# Side-chain swaps in an antibody against a Bacillales cupin protein

The surface covered by this antibody Fv combined helical leucines, strands bearing phenylalanines, and loops, with acidic residues scattered across it. It belongs to an (S)-ureidoglycine aminohydrolase cupin domain-containing protein from Bacillales. All structures and binding effects here were computed, and only experiments could confirm them.

Target sequence: MSEKTVTKTEKYNYLSQKPGVQLIKAGTYAKKELNGLLGIPALKSQIIDVPICSKDNALSLGYFSMQPSEDFEFTYTYLEVKVILSGKIVVRDDHGVKYVAEVGDVLIFTPETTVIFDKESDGEAIYTGHRLPEPSFM

Starting antibody: VH: QVQLVQSGAEVKKPGASVKVSCKASGYDIKFFPMNWMRQAPGQGLEWMGWINPPRGTTTYADKFQGRVTFTLDTSISTAYMELSRLRSDDTAVYYCARKYNATNALGYWGQGTLVTVSS VL: DVVMTQSPLSLPVTLGQPASISCRSSQSLLHSDGNNKLHWYLQKPGQSPQLLIYLASNRASGVPDRFSGSGSGTDFTLKISRVEAEDVGVYYCMQSLQYPHTFGQGTKLEIK

Computed backbone of the complex, before any changes:
Amino acid sequence: MSEKTVTKTEKYNYLSQKPGVQLIKAGTYAKKELNGLLGIPALKSQIIDVPICSKDNALSLGYFSMQPSEDFEFTYTYLEVKVILSGKIVVRDDHGVKYVAEVGDVLIFTPETTVIFDKESDGEAIYTGHRLPEPSFM
Amino acid sequence: QVQLVQSGAEVKKPGASVKVSCKASGYDIKFFPMNWMRQAPGQGLEWMGWINPPRGTTTYADKFQGRVTFTLDTSISTAYMELSRLRSDDTAVYYCARKYNATNALGYWGQGTLVTVSS
Amino acid sequence: DVVMTQSPLSLPVTLGQPASISCRSSQSLLHSDGNNKLHWYLQKPGQSPQLLIYLASNRASGVPDRFSGSGSGTDFTLKISRVEAEDVGVYYCMQSLQYPHTFGQGTKLEIK
Repeated sequence: MSEKTVTKTEKYNYLSQKPGVQLIKAGTYAKKELNGLLGIPALKSQIIDVPICSKDNALSLGYFSMQPSEDFEFTYTYLEVKVILSGKIVVRDDHGVKYVAEVGDVLIFTPETTVIFDKESDGEAIYTGHRLPEPSFM
Repeated sequence: QVQLVQSGAEVKKPGASVKVSCKASGYDIKFFPMNWMRQAPGQGLEWMGWINPPRGTTTYADKFQGRVTFTLDTSISTAYMELSRLRSDDTAVYYCARKYNATNALGYWGQGTLVTVSS
Repeated sequence: DVVMTQSPLSLPVTLGQPASISCRSSQSLLHSDGNNKLHWYLQKPGQSPQLLIYLASNRASGVPDRFSGSGSGTDFTLKISRVEAEDVGVYYCMQSLQYPHTFGQGTKLEIK
């Protein structure tokens, strides 16, 4: 266990490595566009993804935004909680059920869940995921 | 631009194996399944299955179960299809393809790899 | 497996005239999300297949509006309003509702 974490955890600046309080000021991290990452040029969606904790209970924190553009699909292999900060985030499950999450609503995605982020989404969310860092998000 | 570039043509004897590569560009391959199809000369298209990142889970059409293996190397953006115990009726053009968007419609295709199995 | 049956298998067409290709599935392709999981492809001579229509009726990006798809359940149609020389090739329908995904036999469109 300890030997496996030495090389990978040293790759990222995990915010939980020392005791104390940390404040992430707005604007500290640059947004990454998802359109190039997903190969969907018309997609208007962005993330900020920050590694928090690297151990067995790994934690990542992020911001998600999307403007009306294109659907995109995502498969969760981990638990994620998404809290809507502005506008709306619309998702569809693999049965076609539509969930319209507005300011203050909470979306919970469980492992092994595939969803479609609907093209009518126009909003922002903060999220936290029980996962190690994803290099493609950073 | 999403592009899929496959390895070159192969000539194999019956009983051998072949491994076809499919290098992706214009997107991160860990976010989309990679589909594999084949087309025998003068014949139609046949879906062989797919590999679904991030866990690398595979679904194989029953016809190929036990003979085909799909793998991924995300560090070099490349998918692989290996078909073993080749027979003459495995002579075909093999294609990789990625879905168009949030549907399973196949929007991006490799150029195809001819595999000829002859004694 | 879901069997996909195309007709006709050979379709000679006069340049500038309409063409119609039928695809019938052995089971309904209508998913609970309201979409028919049926897609159309064109394979031009010497090329890889290219997507024309997804989910029965939606044109993929860059596909001319002379191509249209319709149908639901088990019966689907691809129409070309005015055939051009570049439309020559083999047309395939494909279902993606059930594993394995399956294709029709193909319809070879030729200019006569």

The prefixes H: and L: mark the antibody's heavy and light chains, and target residues have no prefix. Numbering is sequential along each chain.

## H:D28A

Swapping H:Asp28 in CDR-H1 for alanine was predicted to strengthen binding greatly. The aspartate had hydrogen-bonded to Ser136, but it also lay against Leu37 and near the negative Glu134. Alanine lost the Ser136 bond while keeping the backbone hydrogen bond to Leu37. Removing a poorly placed charge probably outweighed the losses, which included the H:Lys30 bond to Ser136 and the H:Arg55 contacts with Thr77. This variant became the running best.

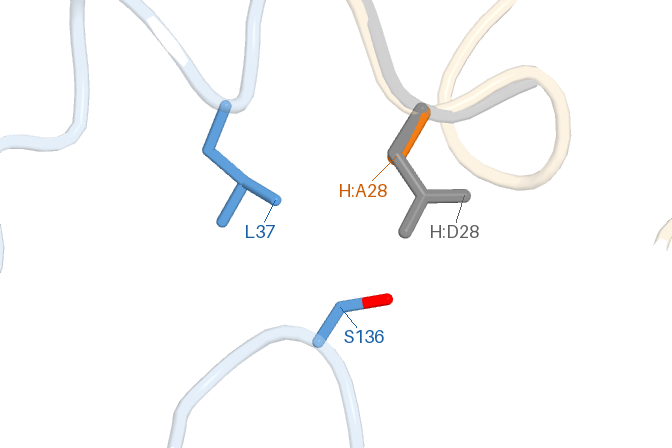
H:D28A beside Leu37 and Ser136, with the old side chain gray, the new one orange and target residues blue. Only one of the repeated predictions is pictured each time, with dashes for its possible hydrogen bonds; the discussion ignores those that don't recur across predictions.

## H:G56D

Predicted affinity was about the same with H:G56D in CDR-H2. Neither glycine nor aspartate made lasting contact with the target, and the swap was not kept.

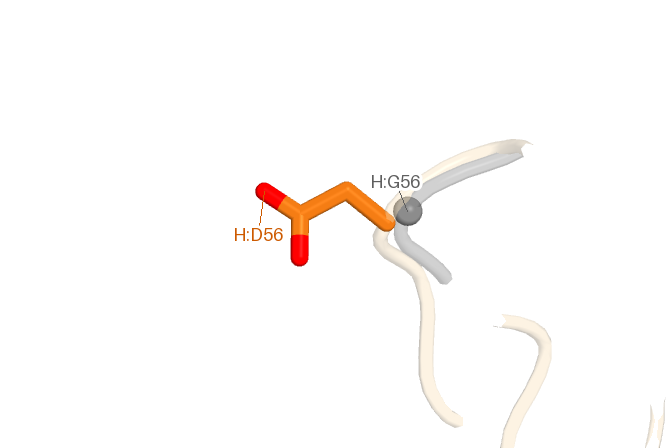
H:G56D, with no target residue close enough to draw.

## L:S32H

The CDR-L1 variant L:S32H came out far behind in the prediction. Serine had only grazed His95 in the running best, and with histidine the antibody could not be placed reliably. A bulky ring may not fit at this edge.

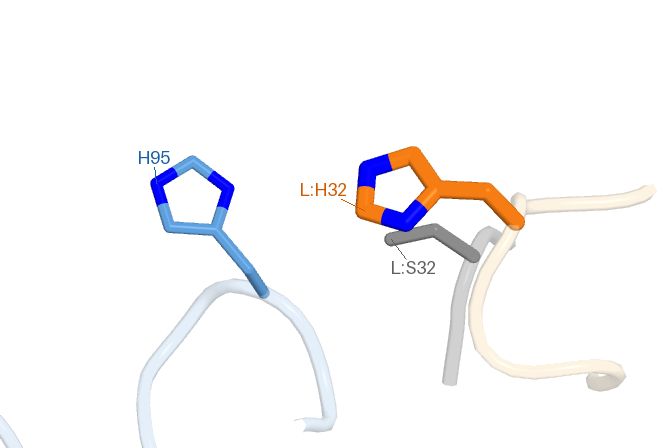
L:S32H beside the target's His95.

## H:A102D

In CDR-H3, H:A102D was predicted to impair binding severely. The alanine methyl had rested against Phe72 and Ile116, both on strands. No dependable complex emerged with aspartate, plausibly because burying a carboxylate against nonpolar side chains is costly.

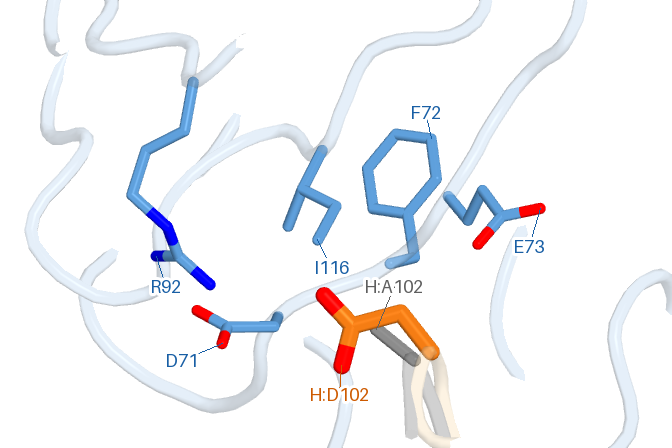
H:A102D laid onto the earlier design's pose, with Asp71, Phe72, Glu73, Arg92 and Ile116.

## H:K30T

With H:K30T in CDR-H1, predicted affinity was much lower. Lysine had lain along Glu134 and formed a salt bridge with it. Threonine is short and neutral, which may explain why the variant had no well-defined binding position.

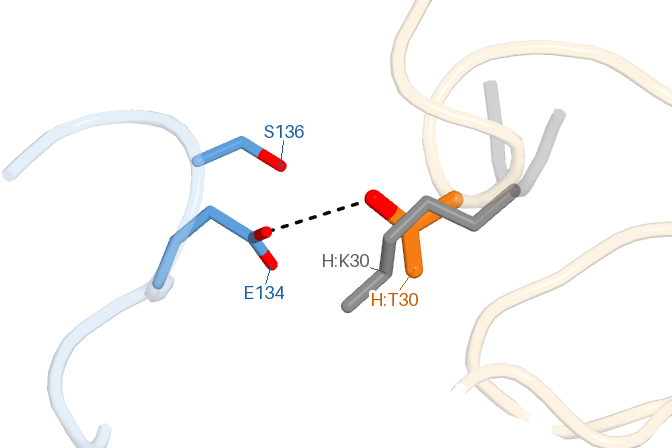
H:K30T near Glu134 and Ser136.

## L:Y99T

The CDR-L3 swap L:Y99T was predicted to improve binding. Neither tyrosine nor threonine touched the target consistently, so direct contacts did not explain the gain. Elsewhere, H:Pro54 and H:Arg55 settled against Thr77, and H:Arg55 regained its hydrogen bond to that residue's backbone, suggesting an indirect effect. The running best now carried H:D28A/L:Y99T.

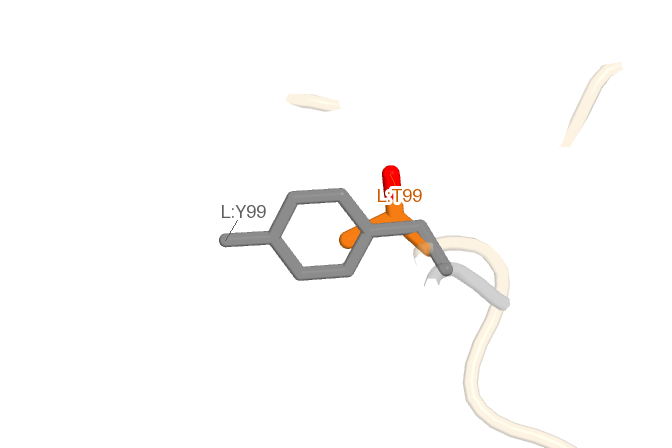
L:Y99T, with no target residue near enough to show.

## H:R98T

At the base of CDR-H3, H:R98T was predicted to weaken binding sharply. Arginine had hydrogen-bonded to the backbone of Leu38, whereas threonine made no stable contact. H:Asn101 also lost its contacts with Ile40 and Glu70, and H:Arg55 its bond to Thr77, so the long arginine may have steadied the wider interface.

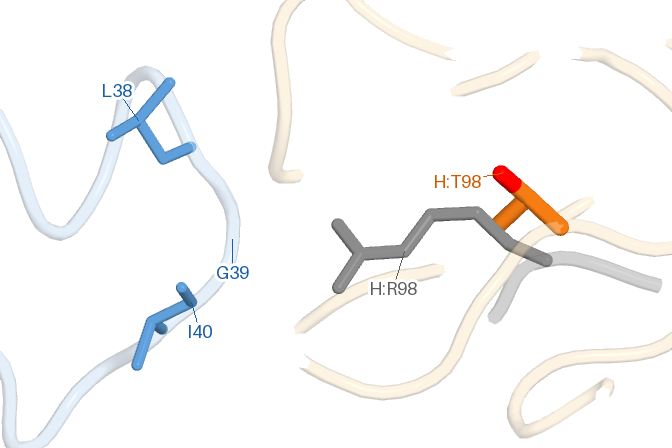
H:R98T with Leu38, Gly39 and Ile40.

## H:F31R

Arginine in place of H:Phe31 in CDR-H1 gave far lower predicted affinity. The ring had nestled among Leu37, Leu38, Phe74 and Phe137, also touching Glu134 and Ser136. The variant's placement was uncertain, probably because this largely hydrophobic pocket suits a charged group poorly.

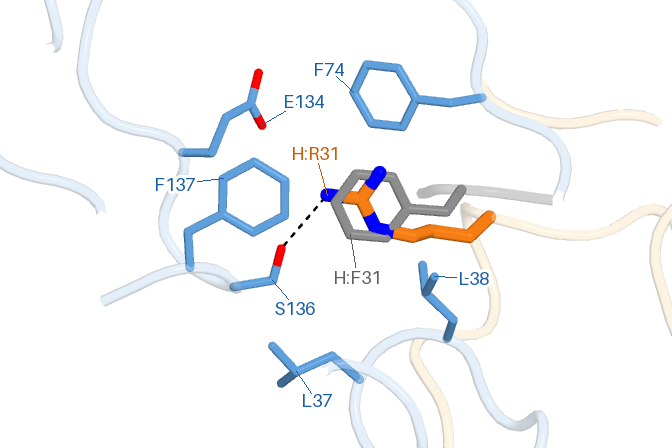
H:F31R among Leu37, Leu38, Phe74, Glu134, Ser136 and Phe137.

## H:G26N

H:G26N, also in CDR-H1, came out behind in the prediction. Both residues merely brushed Gly36 and Gly39, although H:Asn101 no longer lay against Glu70. The local contacts offered no explanation, but glycine may permit a backbone shape that suits this loop.

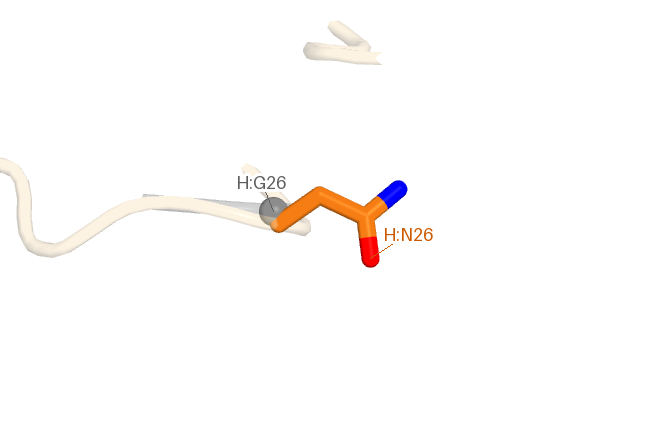
H:G26N, with no target residue within drawing distance.

## H:N101V

The CDR-H3 swap H:N101V was predicted to impair binding greatly. Asparagine had touched Ile40 and Glu70 and hydrogen-bonded to the latter. Valine gave no reliable arrangement, perhaps because its branched, nonpolar side chain offers the carboxylate no partner.

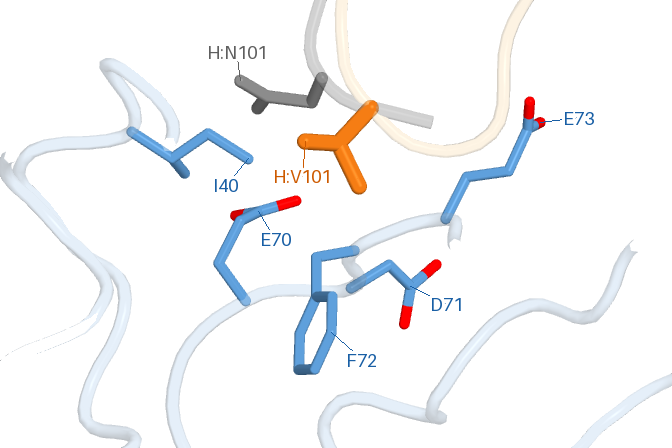
H:N101V laid onto the earlier design's pose, with Ile40, Glu70, Asp71, Phe72 and Glu73.

## H:K30S

Serine at H:Lys30 left predicted affinity much lower. It hydrogen-bonded to Glu134, but lysine's salt bridge and packing were gone, and H:Asn101 lost hold of Glu70. Together with H:K30T, this suggested that polarity alone cannot replace length and positive charge here.

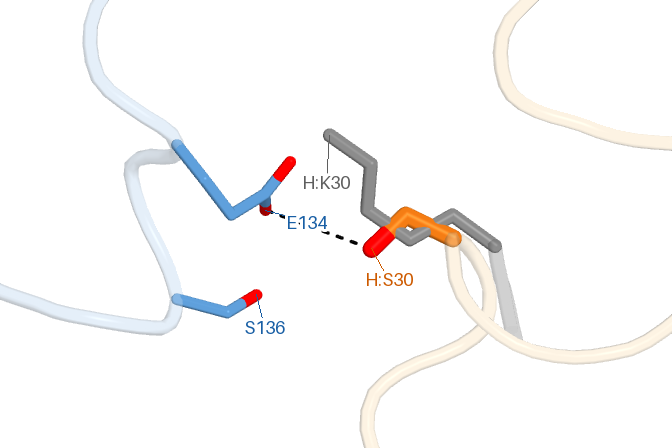
H:K30S near Glu134 and Ser136.

## H:N101R

H:N101R was predicted to weaken binding. Arginine stayed against Glu70 and formed a salt bridge with it, but gave up asparagine's contact with Ile40. The valine and arginine results both pointed to a compact polar residue at this position: a new charge pair need not make up for a poorer fit.

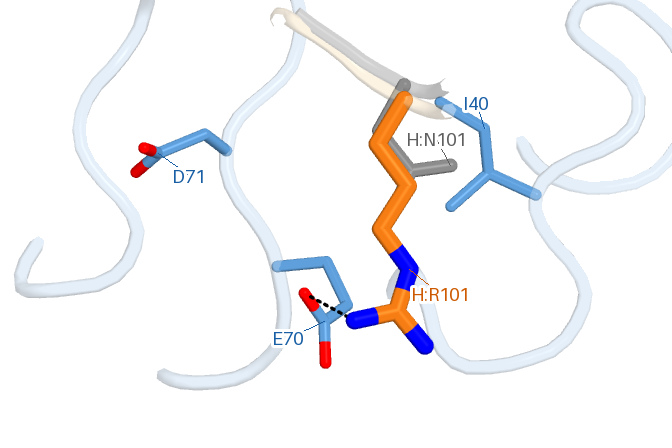
H:N101R with Ile40, Glu70 and Asp71.

## H:A28R

The variant H:A28R fell far behind in the prediction. In the running best, alanine had both leaned on Leu37 and bonded to its backbone, while arginine yielded no trustworthy complex. Since aspartate had also fared poorly, the spot beside Leu37 seemed to disfavor either charge, despite the nearby Glu134.

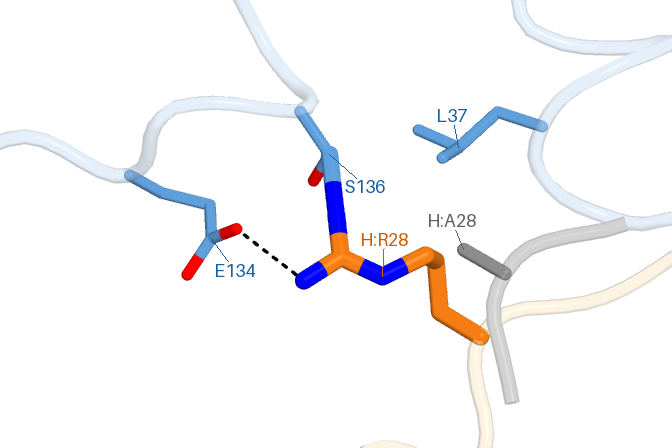
H:A28R with Leu37, Glu134 and Ser136.

## H:A28L

Leucine at the same position left predicted affinity essentially unchanged. It kept alanine's contacts with Leu37, while H:Phe32 picked up Ile40 and H:Phe31 lost contact with Leu37 and Ser136. A larger nonpolar residue thus appeared tolerable, but alanine stayed in the running best.

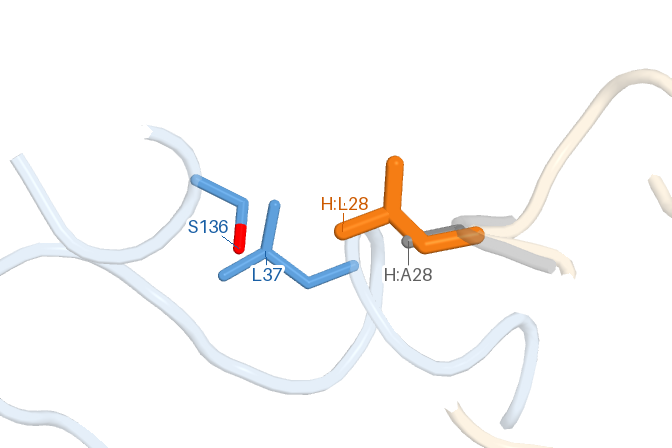
H:A28L beside Leu37 and Ser136.

## H:F31I

H:F31I was predicted to weaken binding severely. Phenylalanine had reached from Leu37 and Leu38 across to Phe74 and Phe137, whereas isoleucine left the antibody without a clear position. With arginine also disfavored, the pocket seemed to need a broad, flat ring as well as hydrophobicity.

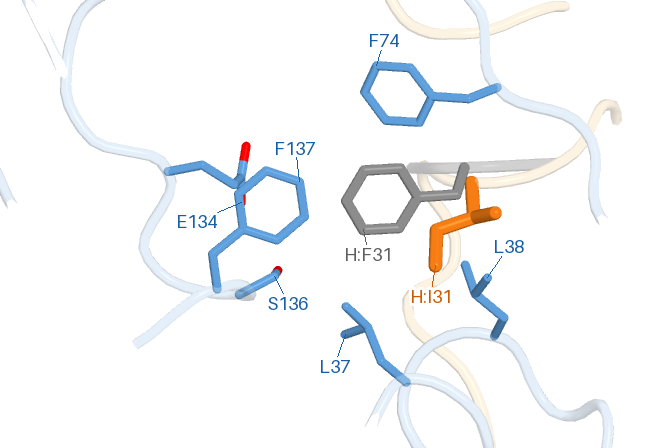
H:F31I laid onto the earlier design's pose, with Leu37, Leu38, Phe74, Glu134, Ser136 and Phe137.

## H:R55S

Predicted affinity was far lower after H:R55S in CDR-H2. Arginine had paired with Glu112, lain against Thr77 and hydrogen-bonded to the Thr77 backbone. Serine, presumably too short, kept none of this, and H:Asn101 also lost its packing against Ile40 and Glu70.

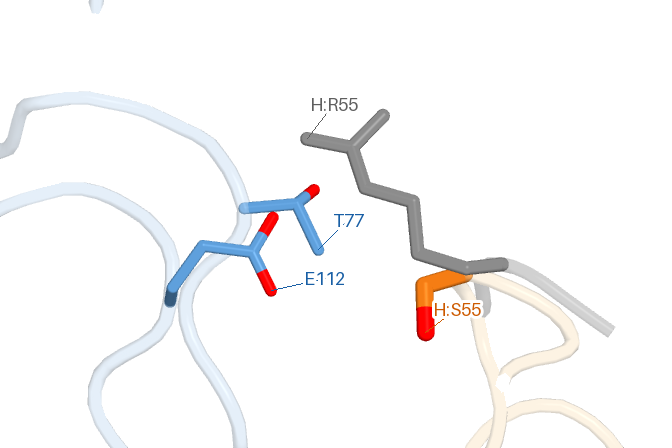
H:R55S with Thr77 and Glu112.

## H:K99S

H:K99S in CDR-H3 came out far behind in the prediction. Lysine had formed a salt bridge with Glu73 on a target strand. With serine no convincing complex was modelled, likely reflecting the loss of that charge pair.

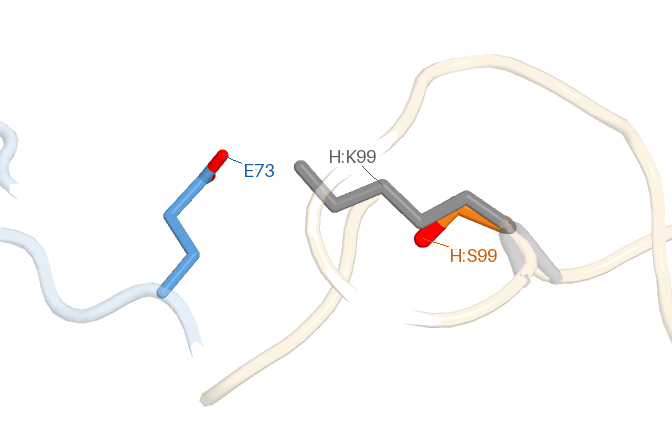
H:K99S laid onto the earlier design's pose, with Glu73.

## What this target wants from a binder

The best variant overall was H:D28A/L:Y99T. Its predicted affinity was far higher than that of the start, and its interface was modelled with moderate confidence.

Final antibody: VH: QVQLVQSGAEVKKPGASVKVSCKASGYAIKFFPMNWMRQAPGQGLEWMGWINPPRGTTTYADKFQGRVTFTLDTSISTAYMELSRLRSDDTAVYYCARKYNATNALGYWGQGTLVTVSS VL: DVVMTQSPLSLPVTLGQPASISCRSSQSLLHSDGNNKLHWYLQKPGQSPQLLIYLASNRASGVPDRFSGSGSGTDFTLKISRVEAEDVGVYYCMQSLQTPHTFGQGTKLEIK

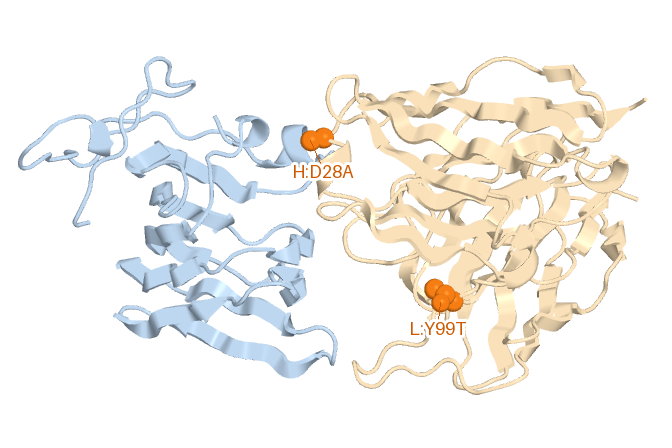
The whole final complex, with the target pale blue, the antibody pale orange and the side chains changed by H:D28A/L:Y99T as orange spheres.

The predictions favored an interface carried mainly by the heavy chain. Its nonpolar contacts called for an aromatic ring at H:Phe31, a small side chain at H:Ala102 against Phe72 and Ile116, and an uncharged residue beside Leu37, where H:Ala28 and leucine did about equally well. Around these, the predictions favored long, positive side chains: H:Lys30 for Glu134, H:Arg55 for Glu112 and Thr77, H:Lys99 for Glu73, and H:Arg98 for the Leu38 backbone. Glu70 was better served by the compact amide of H:Asn101, and L:Thr99 was preferred to tyrosine without a steady contact of its own.

The predictions argued against placing charge on the hydrophobic patches, replacing the H:Phe31 ring, shortening the basic side chains, or enlarging H:Gly26 and L:Ser32 at the rim.